# Designing a minibinder against a CDGSH iron-sulfur domain

The target was a bacterial CDGSH iron-sulfur domain-containing protein, possibly a single domain of it.

Target sequence: MSEPVIAAKQPFSTDVKEGKSYYWCACGKSGKQPFCDGSHAGTEFSPVKYTAEKDRTVFFCGCKHTARQPLCDGAHAKL

The binder was a helical miniprotein of 82 residues.

Starting sequence: SLSEDEEYDAVEEFIKVAQKEAGVSKKQATTYAMILHHALIFEVKTEKDARAFIDKTAKSMGEKVSEKVRKIIVRFVVEKNN

Structure prediction before any mutation:
């Protein structure tokens, strides 16, 4: 099994809007982190859809090793 | 322990309070909120442990955290995890 590319060792903050969907890059190769730009093509990874339930600030995982995809769970601190 | 929703509710509250009480920008408050979020995830519970966690995490992020902001983070950690 291939491992994702670590895009950043810190999460990406995003102000999300209730009802909107965001497509998180799981492979780490996107040029538009934290979101998908199609770079997953040919890999075993697919984007993870996040639909915001509230207007709020969330922290998308940058290291791509989170157990709470697509949001940060602190895994980057242990890399 | 807090649910993911409760963790982010605390983040939203902190961003407002830090701007008001410490006079930091929203961008700065959001950066500091990452420290709070991690402390909640790792279930840090005491003031002593919270201060140590803030110092370690801020250093790894390359961030300087004022005592005023530290006190706010500690307050949220103790209130939310106890």
């Amino acid at each position: 099994m291939s491992e994702p590319v670590i895009a950043a060792k810190q999460p990406f903050s995003t102000d999300v809007k209730e009802g909107k969907s965001y497509y998180w890059c799981a492979c780490g190769k996107s040029g538009k982190q934290p979101f998908c730009d199609g770079s997953h093509a040919g890999t075993e990874f697919s984007p993870v859809k996040y639909t915001a339930e509230k207007d709020r600030t969330v922290f998308f995982c940058g290291c791509k090793h989170t157990a709470r995809q697509p949001l940060c769970d602190g895994a980057h601190a242990k890399l | 322990s807090l649910s993911e929703d409760e963790e982010y509710d605390a983040v939203e509250e902190f961003i407002k309070v830090a701007q008001k009480e410490a006079g930091v920008s929203k961008k700065q408050a959001t950066t500091y909120a990452m420290i709070l979020h991690h402390a909640l995830i790792f279930e840090v519970k005491t003031e002593k442990d919270a201060r140590a966690f803030i110092d370690k995490t801020a250093k790894s992020m390359g961030e300087k955290v004022s005592e005023k902001v530290r006190k706010i983070i500690v307050r949220f950690v103790v209130e939310k995890n106890n």

The site on the target ran along a strand from Arg56 to Phe59, across loops carrying Pro11, Lys54 and Arg68, and out to His76 in a helix. The binder's first helix brought acidic side chains to the basic residues and laid Tyr8 against the strand, while its second helix covered the target's Pro11, Phe59 and His76.

Nothing was measured at the bench; all structures and effects on binding were computed. Each design was made from, and compared with, the best so far, called the working design.

## Glu4→Lys, Asp9→Glu, Ile15→Thr, Met34→Phe

Here lysine in place of Glu4, glutamate in place of Asp9, threonine in place of Ile15 and phenylalanine in place of Met34 sharply lowered predicted binding. No reliable pose emerged. Lysine may have repelled the target's Arg68, formerly Glu4's salt-bridge partner, but no replacement could be singled out.

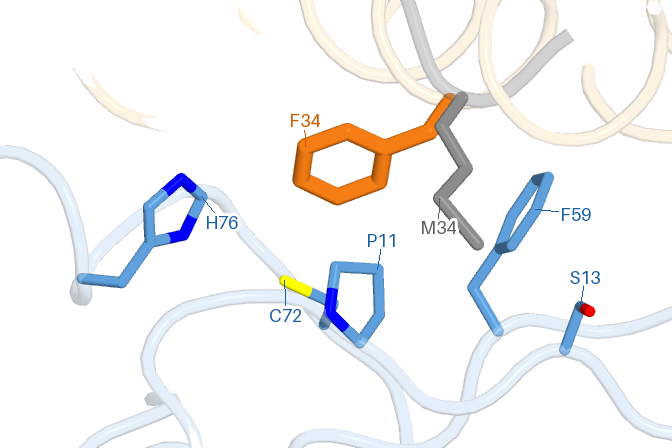
Phenylalanine (orange) in place of Met34 (gray), with the target's Pro11, Ser13, Phe59, Cys72 and His76 in blue. These views use one predicted model apiece and draw its polar contacts as dashes; the description keeps to bonds found in a majority of the models.

## Glu4→Met, Ile15→Leu, Ala33→Gln, His37→Asn

The variant with methionine in place of Glu4, leucine in place of Ile15, glutamine in place of Ala33 and asparagine in place of His37 was predicted to bind less strongly than the working design. His37 had rested on the target's Phe59, which Ala33 only grazed. The new placement was uncertain, leaving the cause open.

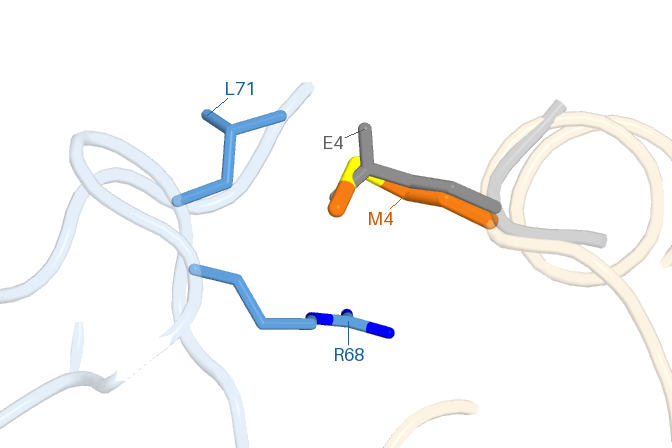
Methionine in place of Glu4, with the target's Arg68 and Leu71.

## Glu4→Ile

The binder bearing isoleucine in place of Glu4 performed like the working design in the predictions. The salt bridge to the target's Arg68 gave way to packing against the same residue, suggesting that this charge was dispensable.

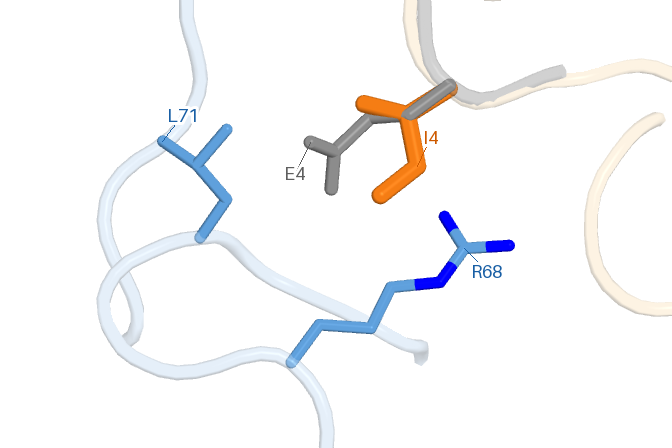
Isoleucine in place of Glu4, with the target's Arg68 and Leu71.

## Glu7→Tyr

Here tyrosine in place of Glu7 lowered predicted binding. Glu7 had also paired with the target's Arg68, a salt bridge that a neutral ring cannot make, and the variant could not be placed with confidence.

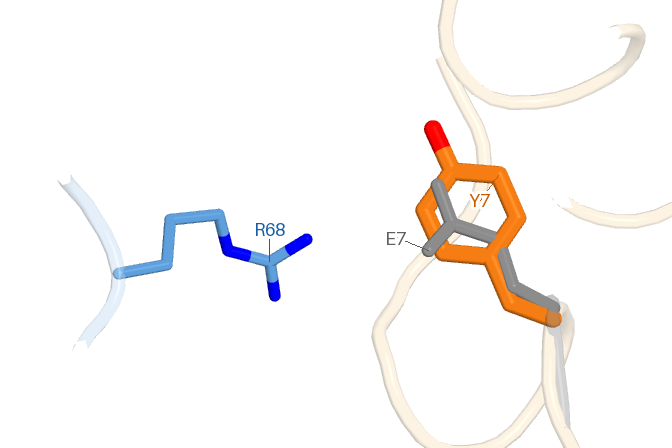
Tyrosine in place of Glu7, with the target's Arg68.

## Tyr8→Asp, Met34→Trp

With aspartate in place of Tyr8 and tryptophan in place of Met34, the variant was expected to bind far less strongly. Tyr8 had lain against the target's Arg56, Val58, Phe59 and Leu71 and hydrogen-bonded to the Phe59 backbone. A short acid probably could not cover that surface, though the pose was unreliable and tryptophan may have contributed.

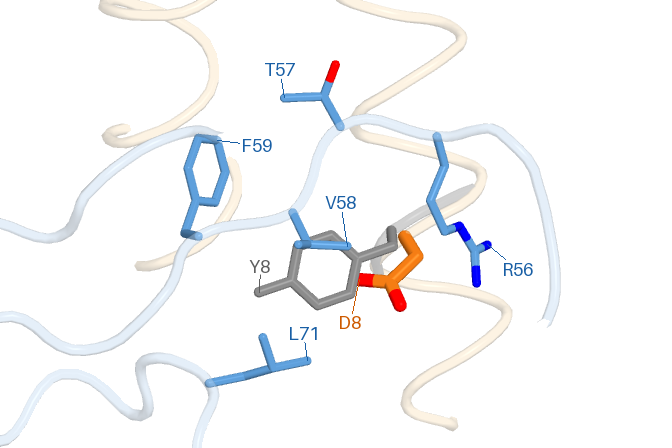
Aspartate in place of Tyr8, laid onto the earlier design's pose, with the target's Arg56 to Phe59 and Leu71.

## Glu4→Gln, Glu12→His, Lys26→Arg, Met34→Tyr

The binder bearing glutamine in place of Glu4, histidine in place of Glu12, arginine in place of Lys26 and tyrosine in place of Met34 was predicted to underperform the working design. The old contacts included Lys26's salt bridge to the target's Asp15 and Met34's packing against its Pro11 and Phe59. Without a dependable pose, their fate was unknown.

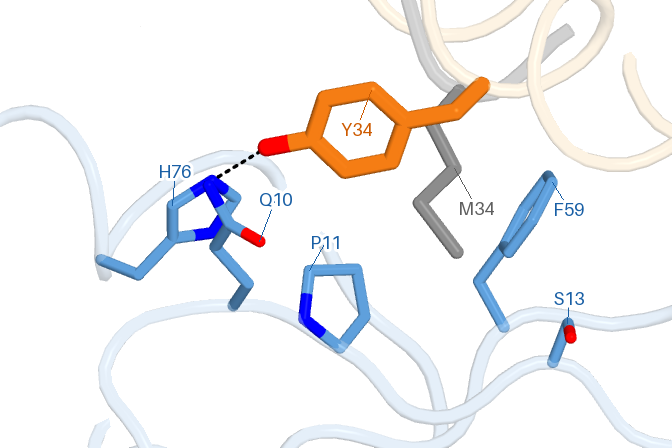
Tyrosine in place of Met34, with the target's Gln10, Pro11, Ser13, Phe59 and His76.

## Glu7→Ala

Here alanine in place of Glu7 lowered computed binding, and the placement was again doubtful. Since large and small neutral residues had both fared worse, the likely cause was the missing salt bridge to the target's Arg68.

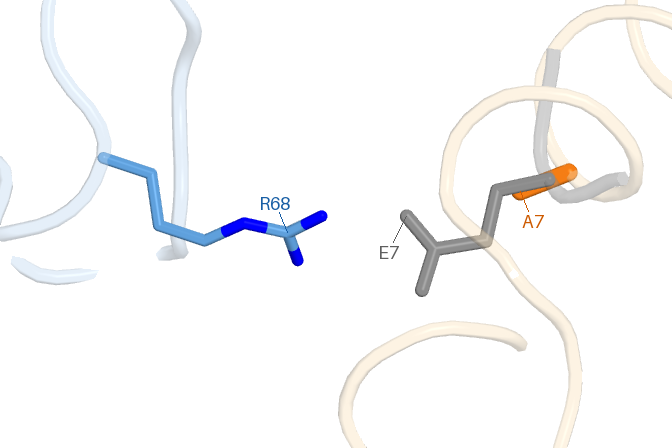
Alanine in place of Glu7, with the target's Arg68.

## Glu12→His

The variant with histidine in place of Glu12 was predicted to bind about as strongly as the working design. Glutamate had hydrogen-bonded to the side chain and backbone of the target's Thr57, whereas histidine merely brushed its Asp55 and Arg56. Those bonds apparently added little, perhaps because water could satisfy the same groups.

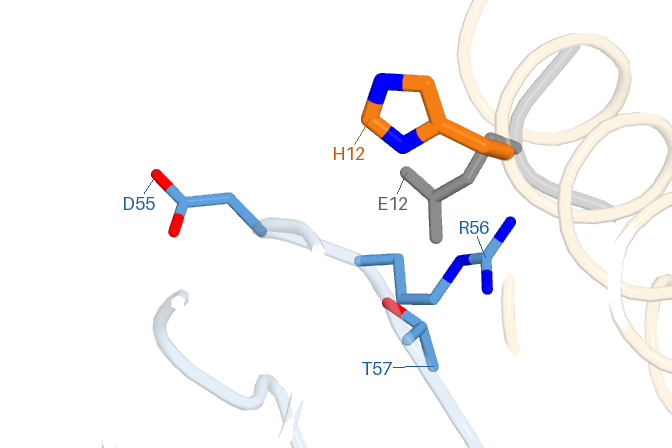
Histidine in place of Glu12, with the target's Asp55, Arg56 and Thr57.

## His38→Met

The binder bearing methionine in place of His38 far outperformed the working design in the predictions. Histidine had both packed against and hydrogen-bonded to the target's His76; methionine kept only the packing. A flexible, nonpolar chain may have fitted that ring better and cost less to strip of water. Met38 was carried forward in the new working design.

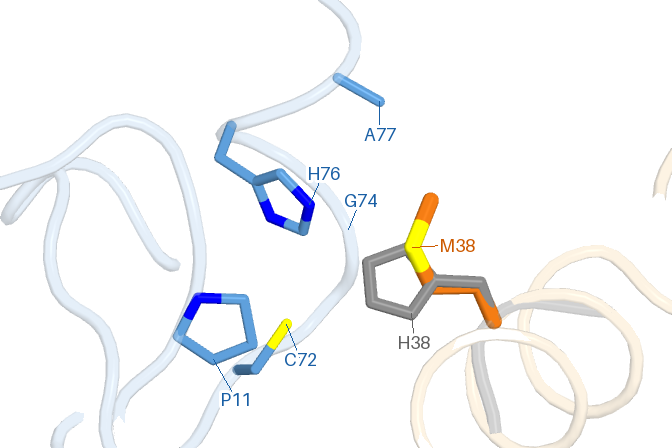
Methionine in place of His38, with the target's Pro11, Cys72, Gly74, His76 and Ala77.

## Glu4→Lys, Tyr8→His

Here lysine in place of Glu4 and histidine in place of Tyr8 greatly lowered predicted binding. No convincing pose was found. Repulsion from the target's Arg68, a smaller ring against its strand, or both could have been responsible.

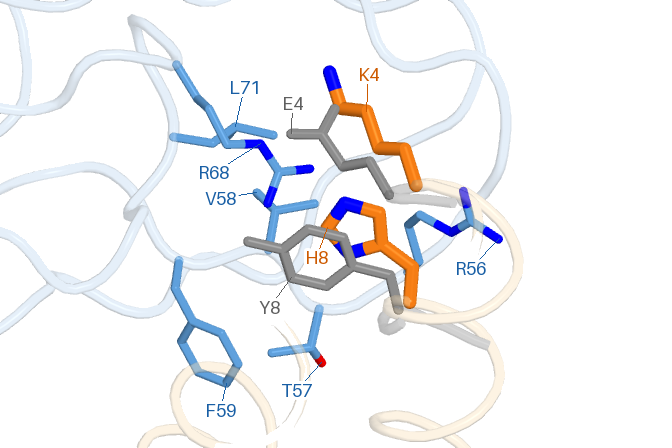
Histidine in place of Tyr8 and lysine in place of Glu4, with the target's Arg56 to Phe59, Arg68 and Leu71.

## Glu4→Lys, Asp5→Tyr, Glu7→Val, Ile41→Phe

With lysine in place of Glu4, tyrosine in place of Asp5, valine in place of Glu7 and phenylalanine in place of Ile41, modelled binding was much weaker. The pose was unresolved, but the acids that had paired with the target's Lys54, Arg56 and Arg68 were depleted, plausibly spoiling the charge match.

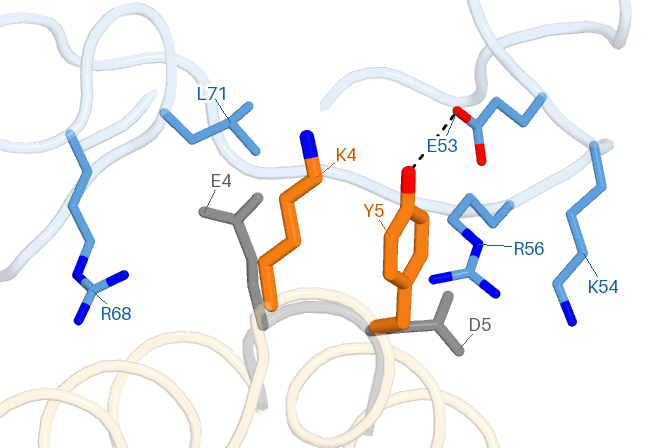
Tyrosine in place of Asp5 and lysine in place of Glu4, with the target's Lys54, Arg56 and Arg68.

## Glu12→Asp

The binder bearing aspartate in place of Glu12 was computed to perform like the working design. The shorter acid still leaned on the target's Arg56 and bonded to its Thr57 backbone. The bond to the threonine side chain disappeared at no evident cost.

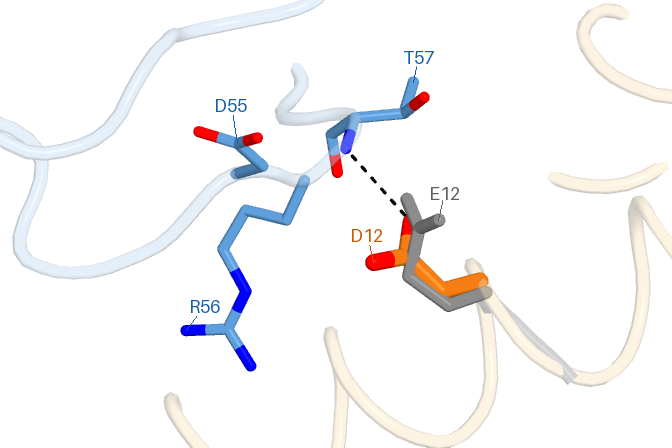
Aspartate in place of Glu12, with the target's Asp55, Arg56 and Thr57.

## Ile15→Ser, Met34→Tyr

Here serine in place of Ile15 and tyrosine in place of Met34 steeply lowered predicted binding. Serine lost isoleucine's contact with the target's Thr57, which the binder's Tyr8 now touched. Tyr34 retained packing against the target's Pro11 and Phe59 and added packing and a hydrogen bond to its His76. The contacts alone did not explain so large a loss.

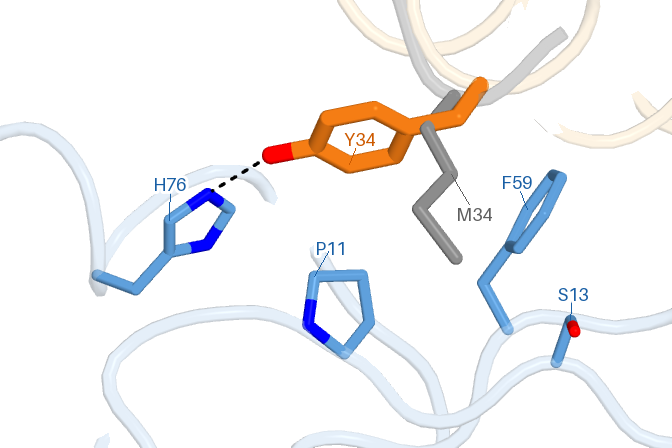
Tyrosine in place of Met34, with the target's Pro11, Ser13, Phe59 and His76.

## Glu4→Pro, Asp5→Gly, Glu7→Phe, Met38→Lys

The variant with proline in place of Glu4, glycine in place of Asp5, phenylalanine in place of Glu7 and lysine in place of Met38 was expected to bind far less strongly. It had no trustworthy pose. Lost salt bridges, a loosened first helix and a charge beside the target's His76 were all possible causes.

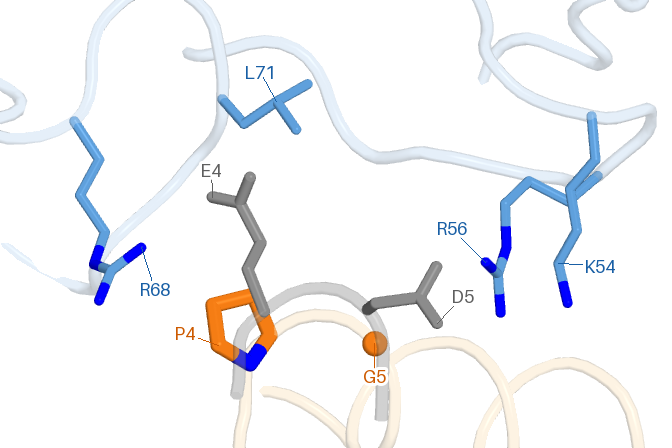
Glycine in place of Asp5 and proline in place of Glu4, with the target's Lys54, Arg56, Arg68 and Leu71.

## Glu4→Ile alongside Met38

The binder bearing isoleucine in place of Glu4, now with Met38, was predicted to perform like the working design. Isoleucine again lay against the target's Arg68, and the binder's His37 gained a hydrogen bond to that arginine without apparent benefit.

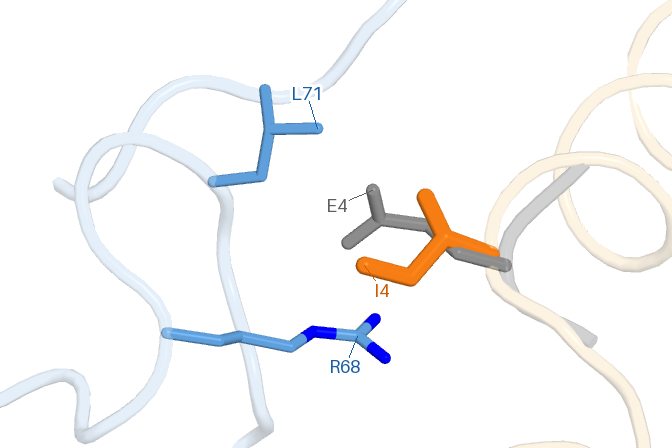
Isoleucine in place of Glu4, with the target's Arg68 and Leu71.

## Glu4→Gln, Tyr8→Val, Met34→Gln, Ser60→Asp

Here glutamine in place of both Glu4 and Met34, valine in place of Tyr8 and aspartate in place of Ser60 sharply lowered computed binding. The binder's position was uncertain, and its Ser60 had made no lasting target contact to begin with. Losing Tyr8's broad packing was a natural suspect, although that change was not isolated.

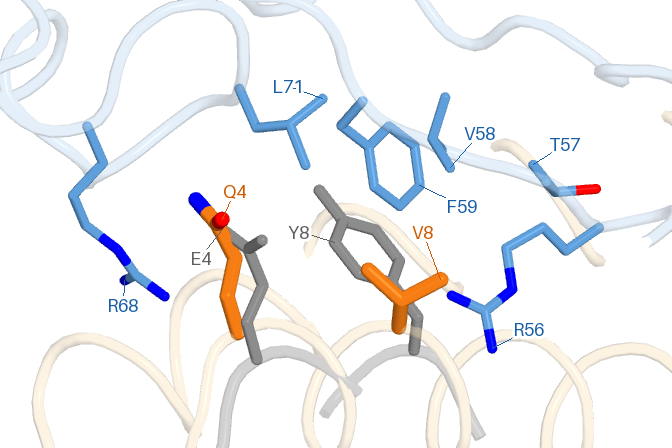
Valine in place of Tyr8 and glutamine in place of Glu4, with the target's Arg56 to Phe59, Arg68 and Leu71.

## Glu4→Ile, Glu12→Asp, Thr31→Ile, His37→Asn

The variant with isoleucine in place of both Glu4 and Thr31, aspartate in place of Glu12 and asparagine in place of His37 was predicted to bind more strongly than the working design. Asp12 exchanged hydrogen bonds to the target's Thr57 for a salt bridge to its Arg56. Ile4 lay against the target's Arg68, Asn37 stayed on its Phe59, and binder position 31 still made no steady contact.

Elsewhere, the binder's Tyr8, Met34 and Ile41 gained packing with the target's Thr57, Ser13 and Arg68, respectively. Tyr8 left the target's Leu71, and Asp5 lost its bonds to the target's Lys54 and Arg56 backbone. Ile4 and Asp12 had each been neutral alone, so the gain presumably came from the other replacements or the combination. All four were carried forward.

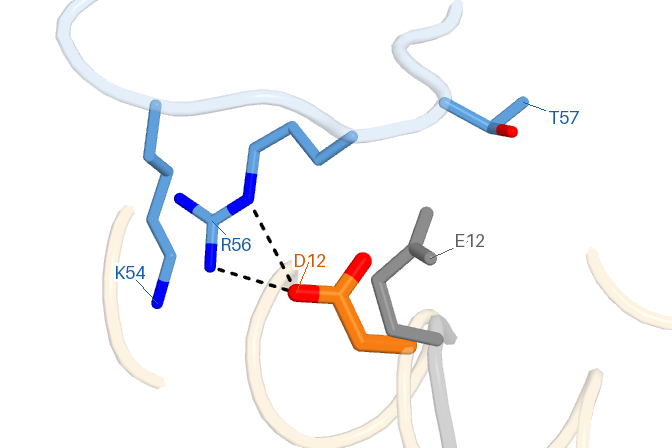
Aspartate in place of Glu12, with the target's Lys54, Arg56 and Thr57.

## Ile15→Leu, Met34→Gln

The binder bearing leucine in place of Ile15 and glutamine in place of Met34 was predicted to outperform the working design. Leucine only skimmed the target's Thr57, where isoleucine had packed. Glutamine stayed against the target's Pro11 and Phe59, left its Ser13 and hydrogen-bonded to its Gln10. A slender chain with a polar tip may have suited that mixed surface, but the two replacements were not separated. Both were kept.

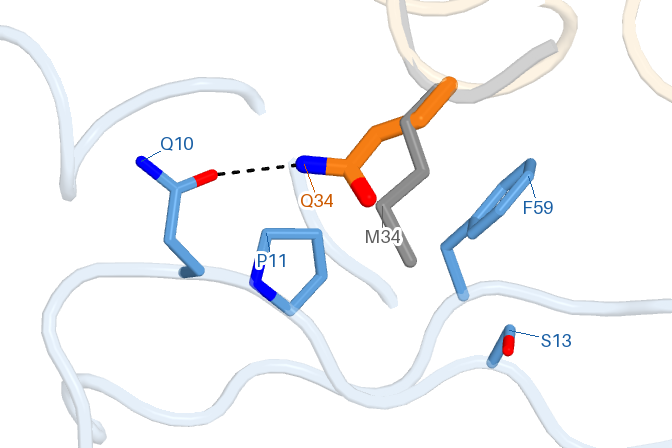
Glutamine in place of Met34, with the target's Gln10, Pro11, Ser13 and Phe59.

## What the target wanted from a binder

That last design was the best overall, carrying Ile4, Asp12, Leu15, Ile31, Gln34, Asn37 and Met38. Its interface was modelled confidently, and its predicted binding far exceeded that of the start.

Final sequence: SLSIDEEYDAVDEFLKVAQKEAGVSKKQATIYAQILNMALIFEVKTEKDARAFIDKTAKSMGEKVSEKVRKIIVRFVVEKNN

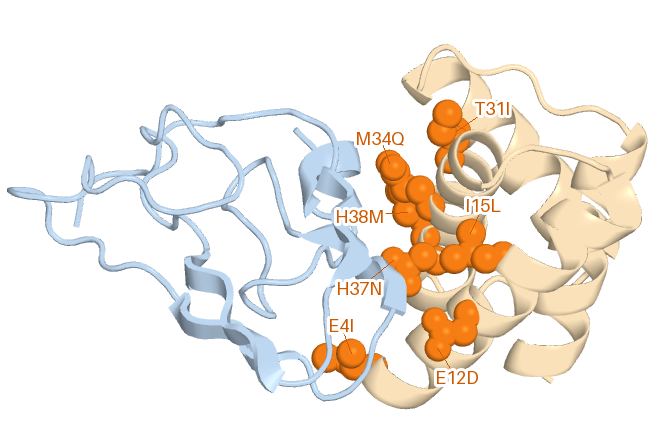
The final complex, with the target pale blue, the binder pale orange and side chains that differ from the start as orange spheres.

The predictions favored a binder with an acidic first helix: Glu7 paired with the target's Arg68, and Asp9 and Asp12 with its Arg56. Among those acids, Tyr8 covered the target's strand, and every design that replaced it fared far worse, though always alongside other changes. Binder position 4 tolerated isoleucine, and position 12 histidine or aspartate.

On the second helix, the clearest preference was for flexible, nonpolar methionine at position 38, against the target's His76. Position 34 did best with slender methionine or glutamine over the target's Pro11 and Phe59. The predictions argued against removing the acid at position 7 and, on the evidence of combined replacements only, against giving up Tyr8, placing lysine at 4, small polar residues at 15 or aromatic rings at 34.